The target is a VapC family toxin from a type II toxin-antitoxin system of Gammaproteobacteria, possibly a single domain of it: MRYLLDTHVLLWSRASPERLSAEVVALLRSTENTLYVSMATLWECAIKVCIGKLVVPEGFFRIVANDYEILDIELAHLEATLQLPLLHRDPFDRLLVAQARLGGLTLVTRDRNVIRYQVPVVEA

The starting design is a 66-residue minibinder: RRRVELDDDLRLEVLERVREALRDDEDLFFVLPVKDEGGQTLLAFAYVERDEDGNIVVYMNAYEEN

The predicted pose of the binder on its target:
């Protein structure tokens, strides 16, 4: 299975896996799954560092790129966000939804509002 | 990355660095490099929150750097 992680799942999976559902912990540990992290998620992490909500070492983004498959942001992803319903939310979440739809990925998230976009979702 | 046990000294080091960076009422994530007694770098992932009584709760796990 191919999964796309949001920022919270990325960070909680390492810091506090017990706060994730047993289903999510199992899919994160299975070697049969491919785990993706969007460049948009890395950008969100950079913003969090700048505003003091995340502290990371030098080379953190390289660490993530070594651990996960990184999805670039393509023009098609941006175009797809224009077609999403007006359930308007966090721009990072909307972009992840578009990437999951176009890439055939299952989105792993704690945000119940993301489920409304009718994409495959595993609630963390 | 392979998960490793943090000994008490390293746990205290992580807690001290977390305490110095705490903000009053926000949940925070930390990824901190620490060195074990053999000079190996570990990555400590920590999540900090306040419980219902306002006490600071820190969750942490460590992983090999490579």
């Amino acid at each position: 299975m191919r999964y796309l992680l949001d920022t919270h799942v990325l960070l909680w999976s390492r810091a506090s896996p017990e706060r994730l559902s047993a289903e999510v912990v199992a899919l994160l540990r299975s070697t049969e799954n491919t785990l993706y992290v969007s460049m948009a998620t890395l950008w969100e992490c950079a913003i969090k560092v700048c505003i003091g909500k995340l502290v990371v070492p030098e080379g953190f983004f390289r660490i993530v790129a070594n651990d996960y498959e990184i999805l670039d942001i393509e023009l098609a992803h941006l175009e797809a966000t224009l077609q999403l319903p007006l359930l308007h939310r966090d721009p990072f979440d909307r972009l992840l939804v578009a990437q999951a739809r176009l890439g055939g990925l299952t989105l792993v998230t704690r945000d119940r509002n993301v489920i409304r976009y009718q994409v495959p979702v595993v609630e963390a | 990355r392979r998960r490793v046990e943090l000994d008490d000294d390293l746990r205290l080091e992580v807690l001290e660095r977390v305490r110095e960076a705490l903000r009053d009422d926000e949940d925070l994530f930390f990824v901190l490099p620490v060195k074990d007694e053999g000079g190996q770098t570990l990555l400590a992932f920590a999540y900090v929150e306040r419980d219902e009584d306002g006490n600071i709760v820190v969750y942490m796990n460590a992983y090999e750097e490579n």

The site on the target includes a helical stretch from H8 to R19, a loop from G52 to P57, and the helical residues F60, I63 and D67. The binder's first strand runs along the loop, with F29 and V31 making backbone hydrogen bonds to it, while its second and third strands mostly face the helices. Every structure and change in binding here comes from computer prediction, with nothing measured in the lab. Each mutant is compared with the parent sequence, meaning the best design up to that point.

Before we order L to E at position 43 together with M to P at position 60, do they hurt binding? Yes, predicted binding suffers badly, and the mutant cannot be placed reliably on the target. In the parent, binder L43 rests against target I63, while binder M60 only grazes target A15. A charge beside a hydrophobic patch could be costly, as could a proline within a strand, but this pair cannot separate the two.

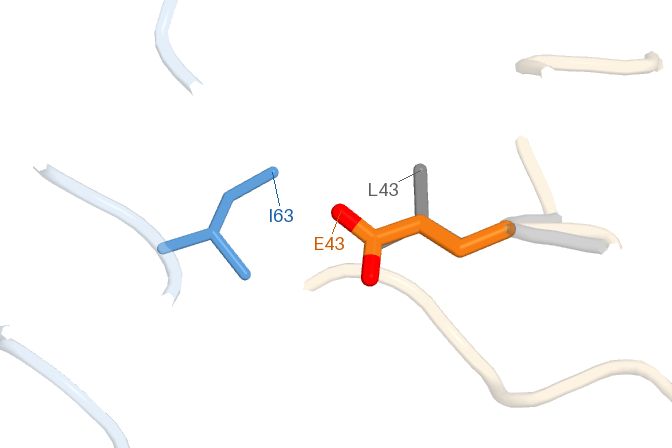
Close-up of L to E at position 43, laid onto the parent's pose near target I63, with the old side chain gray, the new one orange and the target blue. Throughout, dashed lines are the polar contacts of just the one model drawn; only those that persist from model to model count as bonds in the text.

Should R to W at position 1, with V to F at position 31, bind worse than the parent sequence? Yes, it is predicted to be far worse, with no dependable binding pose. Binder R1 had leaned on target I63 and formed a salt bridge with D67, which tryptophan cannot do. Binder V31 had nestled against target V56, P57 and F60, where a phenyl ring may be too bulky. Either edit could be responsible.

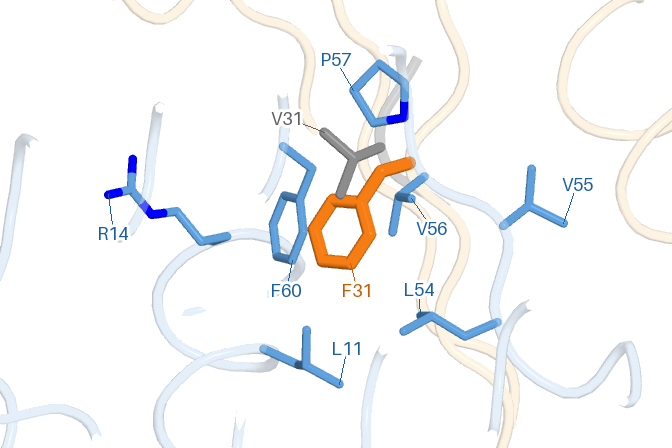
V to F at position 31, with target L11, R14, L54 to P57 and F60.

Is L to I at position 43 deleterious? Yes, the prediction is worse, and the binder's placement becomes uncertain. Isoleucine is as hydrophobic as leucine but branches closer to the backbone, so the contact with target I63 may depend on shape as well as greasiness.

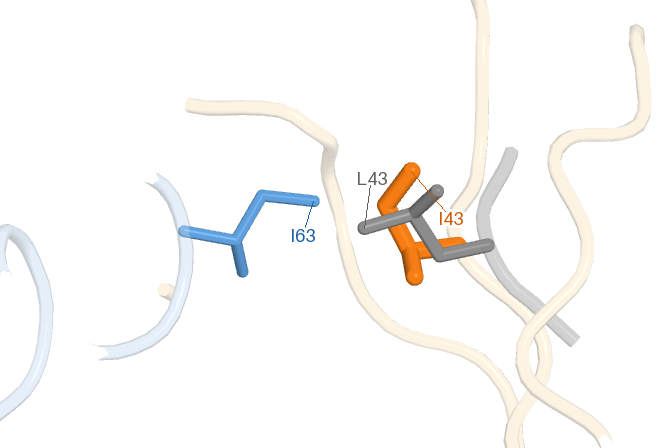
L to I at position 43, with target I63.

How does A to Q at position 21 alter recognition of the target? Predicted recognition improves. The alanine, in the binder's helix, had no lasting contact, whereas the longer glutamine just reaches target V55. Meanwhile, binder E26 loses its salt bridge with target K53. So light a touch does not fully explain the gain, but Q21 joins the parent sequence.

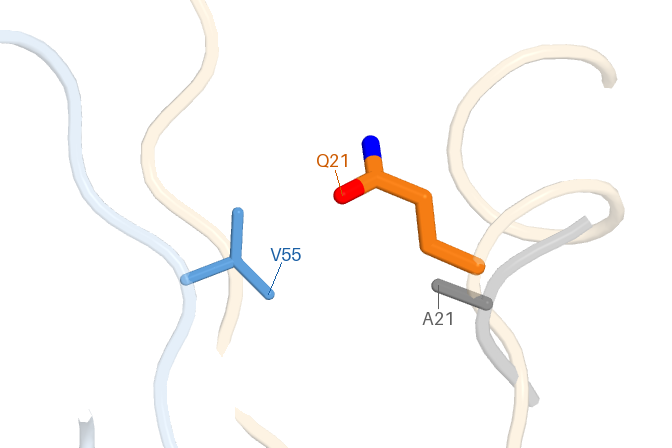
A to Q at position 21, with target V55.

Do L to M at position 28 and F to W at position 45 leave binding intact? Yes, and they are predicted to improve it. Binder M28 lies against target K53, as the leucine did. W45 keeps the phenylalanine's contacts with target R14 and A15, and its larger ring also reaches L11 and F60. Elsewhere, the E26 salt bridge returns, binder Y59 meets target E18, and binder R1 comes near the like-charged target R14. The tryptophan's wider coverage is a plausible cause, though it is not tested alone. Both edits carry forward.

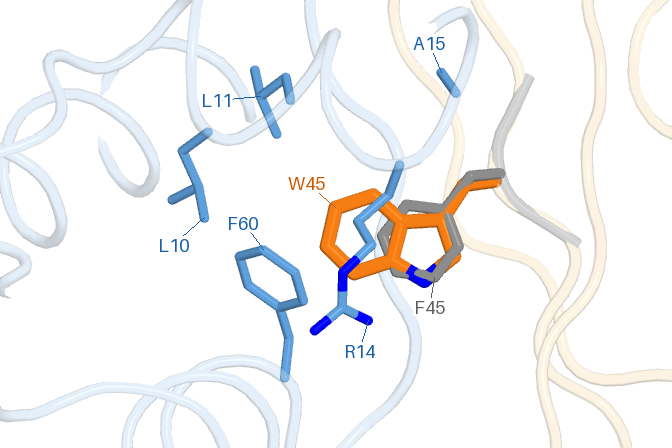
F to W at position 45, with target L10, L11, R14, A15 and F60.

Would E to P at position 5 make the binder behave any differently? No, predicted binding is essentially the same. Neither residue makes a lasting contact with the target, and this binder loop seems to accept proline. The parent sequence stays as it is.

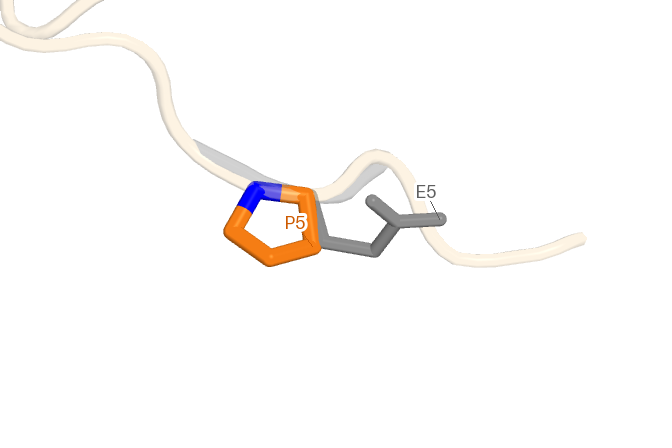
E to P at position 5, with no target residue close enough to draw.

Would Q to N at position 21, combined with V to F at position 31, hurt binding? Yes, predicted binding falls sharply, and no trustworthy pose emerges. The shorter asparagine may miss target V55, and phenylalanine again replaces the valine that fits against V56, P57 and F60. Suspicion grows around position 31, although its edit again has company.

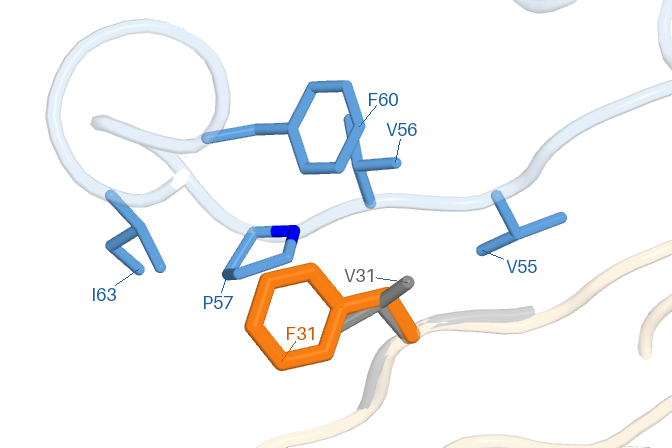
V to F at position 31, with target V55, V56, P57, F60 and I63.

Should we expect weaker binding from E to Q at position 26 with Y to V at position 59? Yes, the mutant is predicted to be worse than its parent. Binder Q26 still touches target K53 but cannot form the salt bridge, and V59 keeps target S16 while losing E18. Binder F29 also trades target H8 for A15, and binder Y47 lets go of target R19. A new salt bridge from binder R3 to target E18 apparently does not compensate. The cost could come from the lost charge, the lost ring or both.

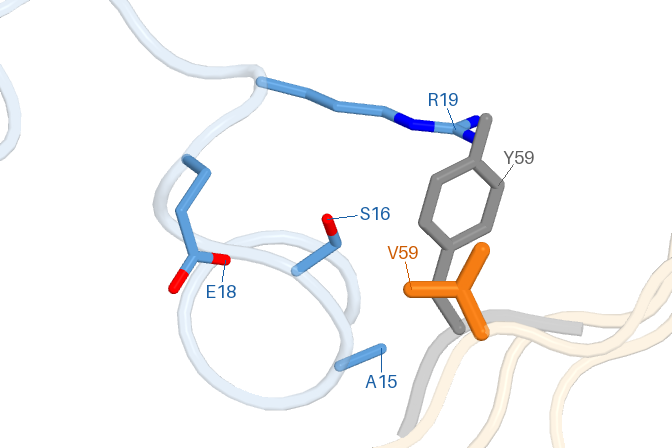
Y to V at position 59, with target A15, S16, E18 and R19.

Is R to D at position 1 harmful? No, it is predicted to be neutral. Binder R1 forms a salt bridge with target D67 while sitting near the positive R14. Aspartate reverses the arrangement, pairing with R14 and sitting near the negative D67. Each charge trades an attraction against a repulsion, which probably explains the draw. The parent keeps its arginine.

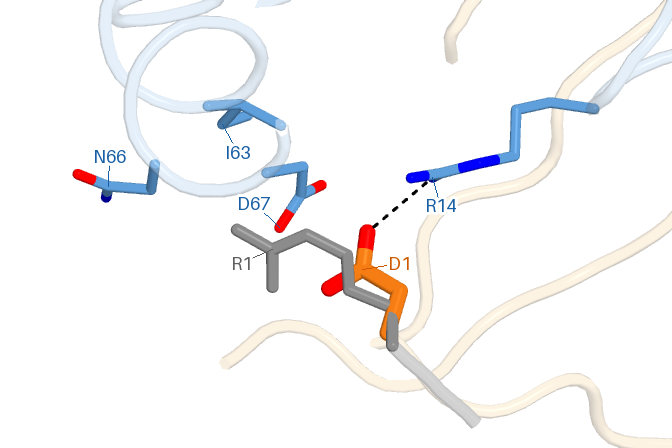
R to D at position 1, with target R14, I63, N66 and D67.

What do R to W at position 1 and V to F at position 31 do to recognition in the current parent sequence? Predicted recognition worsens greatly, again without a reliable pose. The parent's Q21, M28 and W45 do not rescue the pair. Since position 1 tolerates a charge reversal, crowding of target V56, P57 and F60 by binder F31 seems the likelier problem, but that remains an inference.

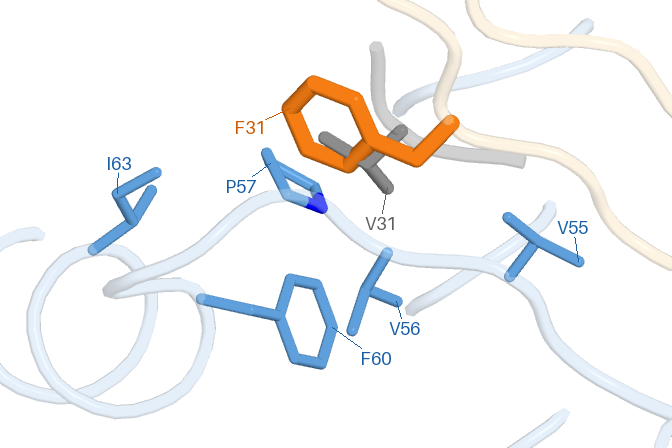
V to F at position 31 in the updated parent, with target V55, V56, P57, F60 and I63.

Does binding survive F to D at position 29 plus V to A at position 31? No, it is predicted to be severely impaired. Binder D29 keeps target L11 but loses H8 and W12, while A31 keeps F60 but loses V56 and P57. Binder W45 also slips off target L11. The backbone hydrogen bonds to target K53 and V55 persist, which suggests that strand pairing needs hydrophobic side chains to support it.

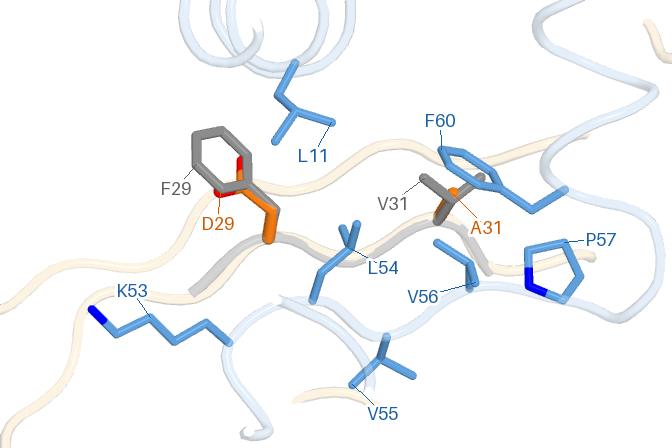
F to D at position 29 and V to A at position 31, with target L11, K53 to P57 and F60.

Would L to Q at position 43 change how strongly the binder holds on? Yes, it is expected to bind more weakly. Leucine sits firmly against target I63, whereas the polar glutamine only skims I63 and P57. Together with the isoleucine result, this suggests a spot that favors both leucine's shape and its nonpolar surface.

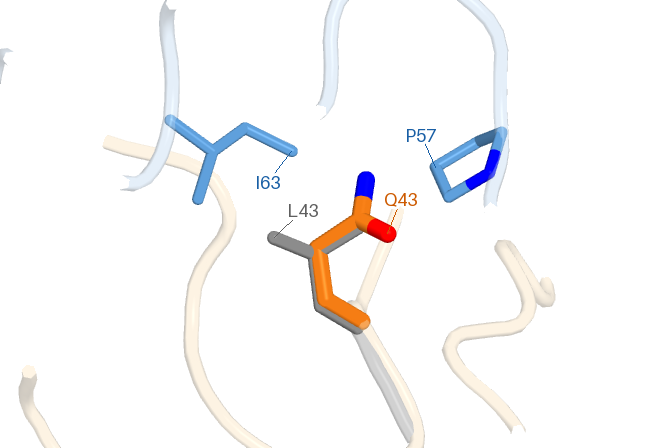
L to Q at position 43, with target P57 and I63.

Before F to I at position 29 goes on the order sheet, does it hurt binding? Yes, predicted binding suffers greatly. Binder I29 keeps the backbone hydrogen bonds and target L11, and picks up L54, but loses H8 and W12. Elsewhere, binder V31 loses target F60 and binder Y59 loses target E18. Aspartate at position 29 also lost H8 and W12, so a broad aromatic ring may be what spans this part of the helix.

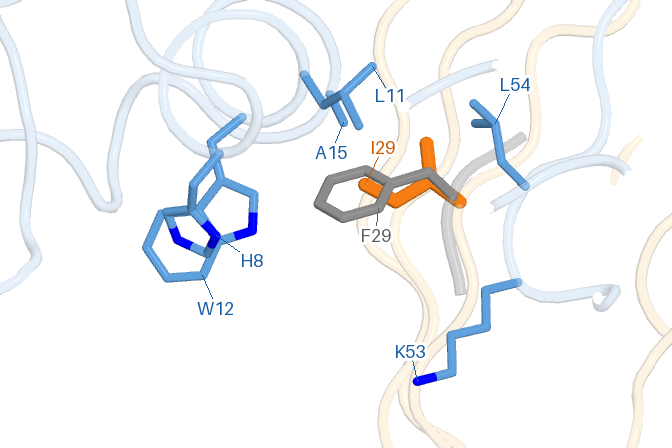
F to I at position 29, with target H8, L11, W12, A15, K53 and L54.

Should D to E at position 27 bind worse than the parent sequence? No, it is predicted to bind better. Binder D27 only brushes target K53, whereas glutamate lies against target H8 and hydrogen bonds to it. Binder Y47 also gains target S16. The charge is unchanged, so the extra methylene probably supplies the needed reach. E27 enters the parent sequence.

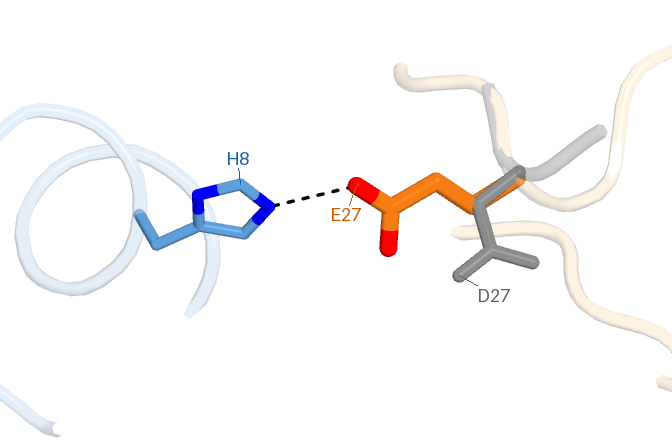
D to E at position 27, with target H8.

Is E to K at position 27, paired with F to Y at position 30, deleterious? Yes, strongly so in the prediction. Lysine gives up the hydrogen bond to target H8 and finds no lasting partner, while binder Y30 rests on target V55 as phenylalanine did. Binder Y47 loses target S16, and binder Y59 loses target E18 but gains a hydrogen bond to R19. The lost H8 contact is the more visible explanation, though the added hydroxyl at position 30 cannot be cleared.

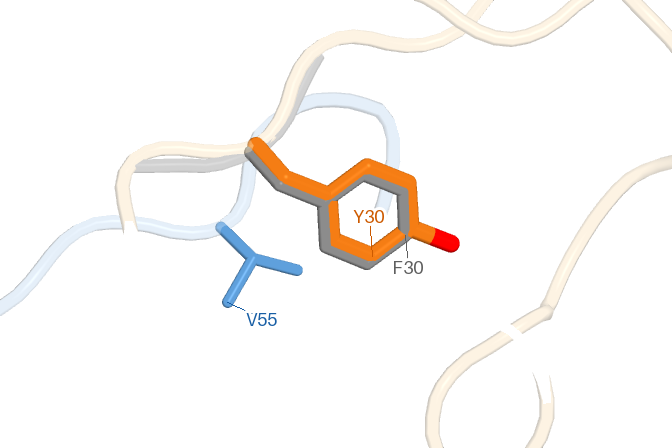
F to Y at position 30, with target V55.

How does L to R at position 32 affect recognition? Predicted recognition becomes far worse. Both side chains make only glancing contact with target V55, so the contacts do not explain the drop. A charge here might disturb the binder's own packing along its first strand.

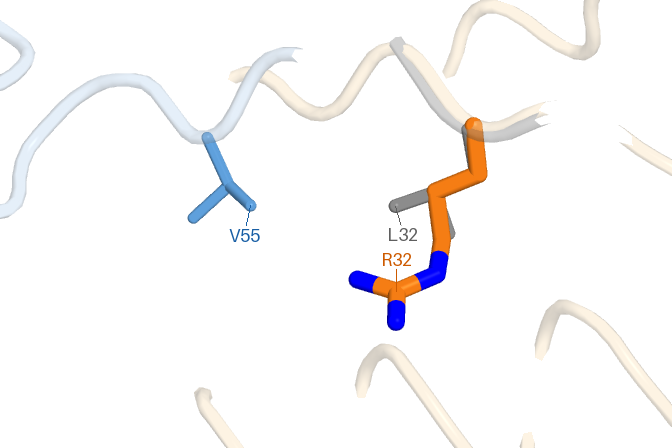
L to R at position 32, with target V55.

Does E to S at position 37 leave binding intact? Yes, predicted binding is essentially untouched. This binder loop position has no lasting target contact with either side chain, and the edit is not carried forward.

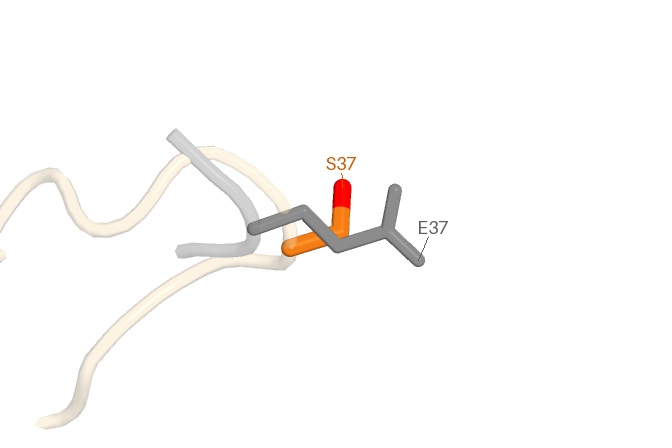
E to S at position 37, with no target residue close enough to draw.

The best design overall carries A to Q at position 21, D to E at position 27, L to M at position 28 and F to W at position 45. It is predicted to bind far better than the starting design, with a confidently modelled interface.

Its sequence is: RRRVELDDDLRLEVLERVREQLRDDEEMFFVLPVKDEGGQTLLAWAYVERDEDGNIVVYMNAYEEN

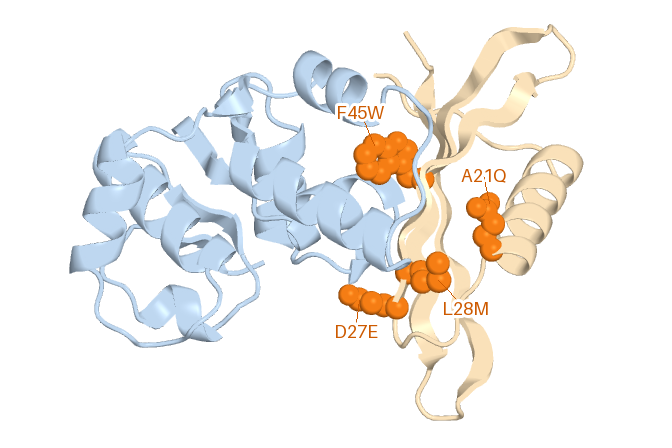
The final complex, with the target pale blue, the binder pale orange and the side chains that differ from the start as orange spheres.

For this target, the predictions favor a binder strand paired with the backbone of target K53 and V55 and supported by well-fitted hydrophobic side chains. Binder position 29 does best with phenylalanine, spanning target H8, L11 and W12. Position 31 appears to suit valine against V56, P57 and F60, although its replacements all came with other edits. Position 43 prefers leucine against I63.

Around that core, the favored binder has glutamate at 27 to reach target H8, glutamine at 21 beside V55, and tryptophan at 45, introduced along with M28, covering L11, R14, A15 and F60. Binder Y47, Y59 and Y63 line the target's W12 to R19 stretch, N61 and Y63 hydrogen bond to its backbone, and E49 pairs with R19. Of these, only Y59 was edited, and never alone.

The predictions argue against losing the ring at binder position 29, putting isoleucine or a polar residue at 43, or placing arginine at 32. Resizing position 31 and putting lysine at 27 also look risky. Loop positions 1, 5 and 37 each accept a substitution with little predicted change.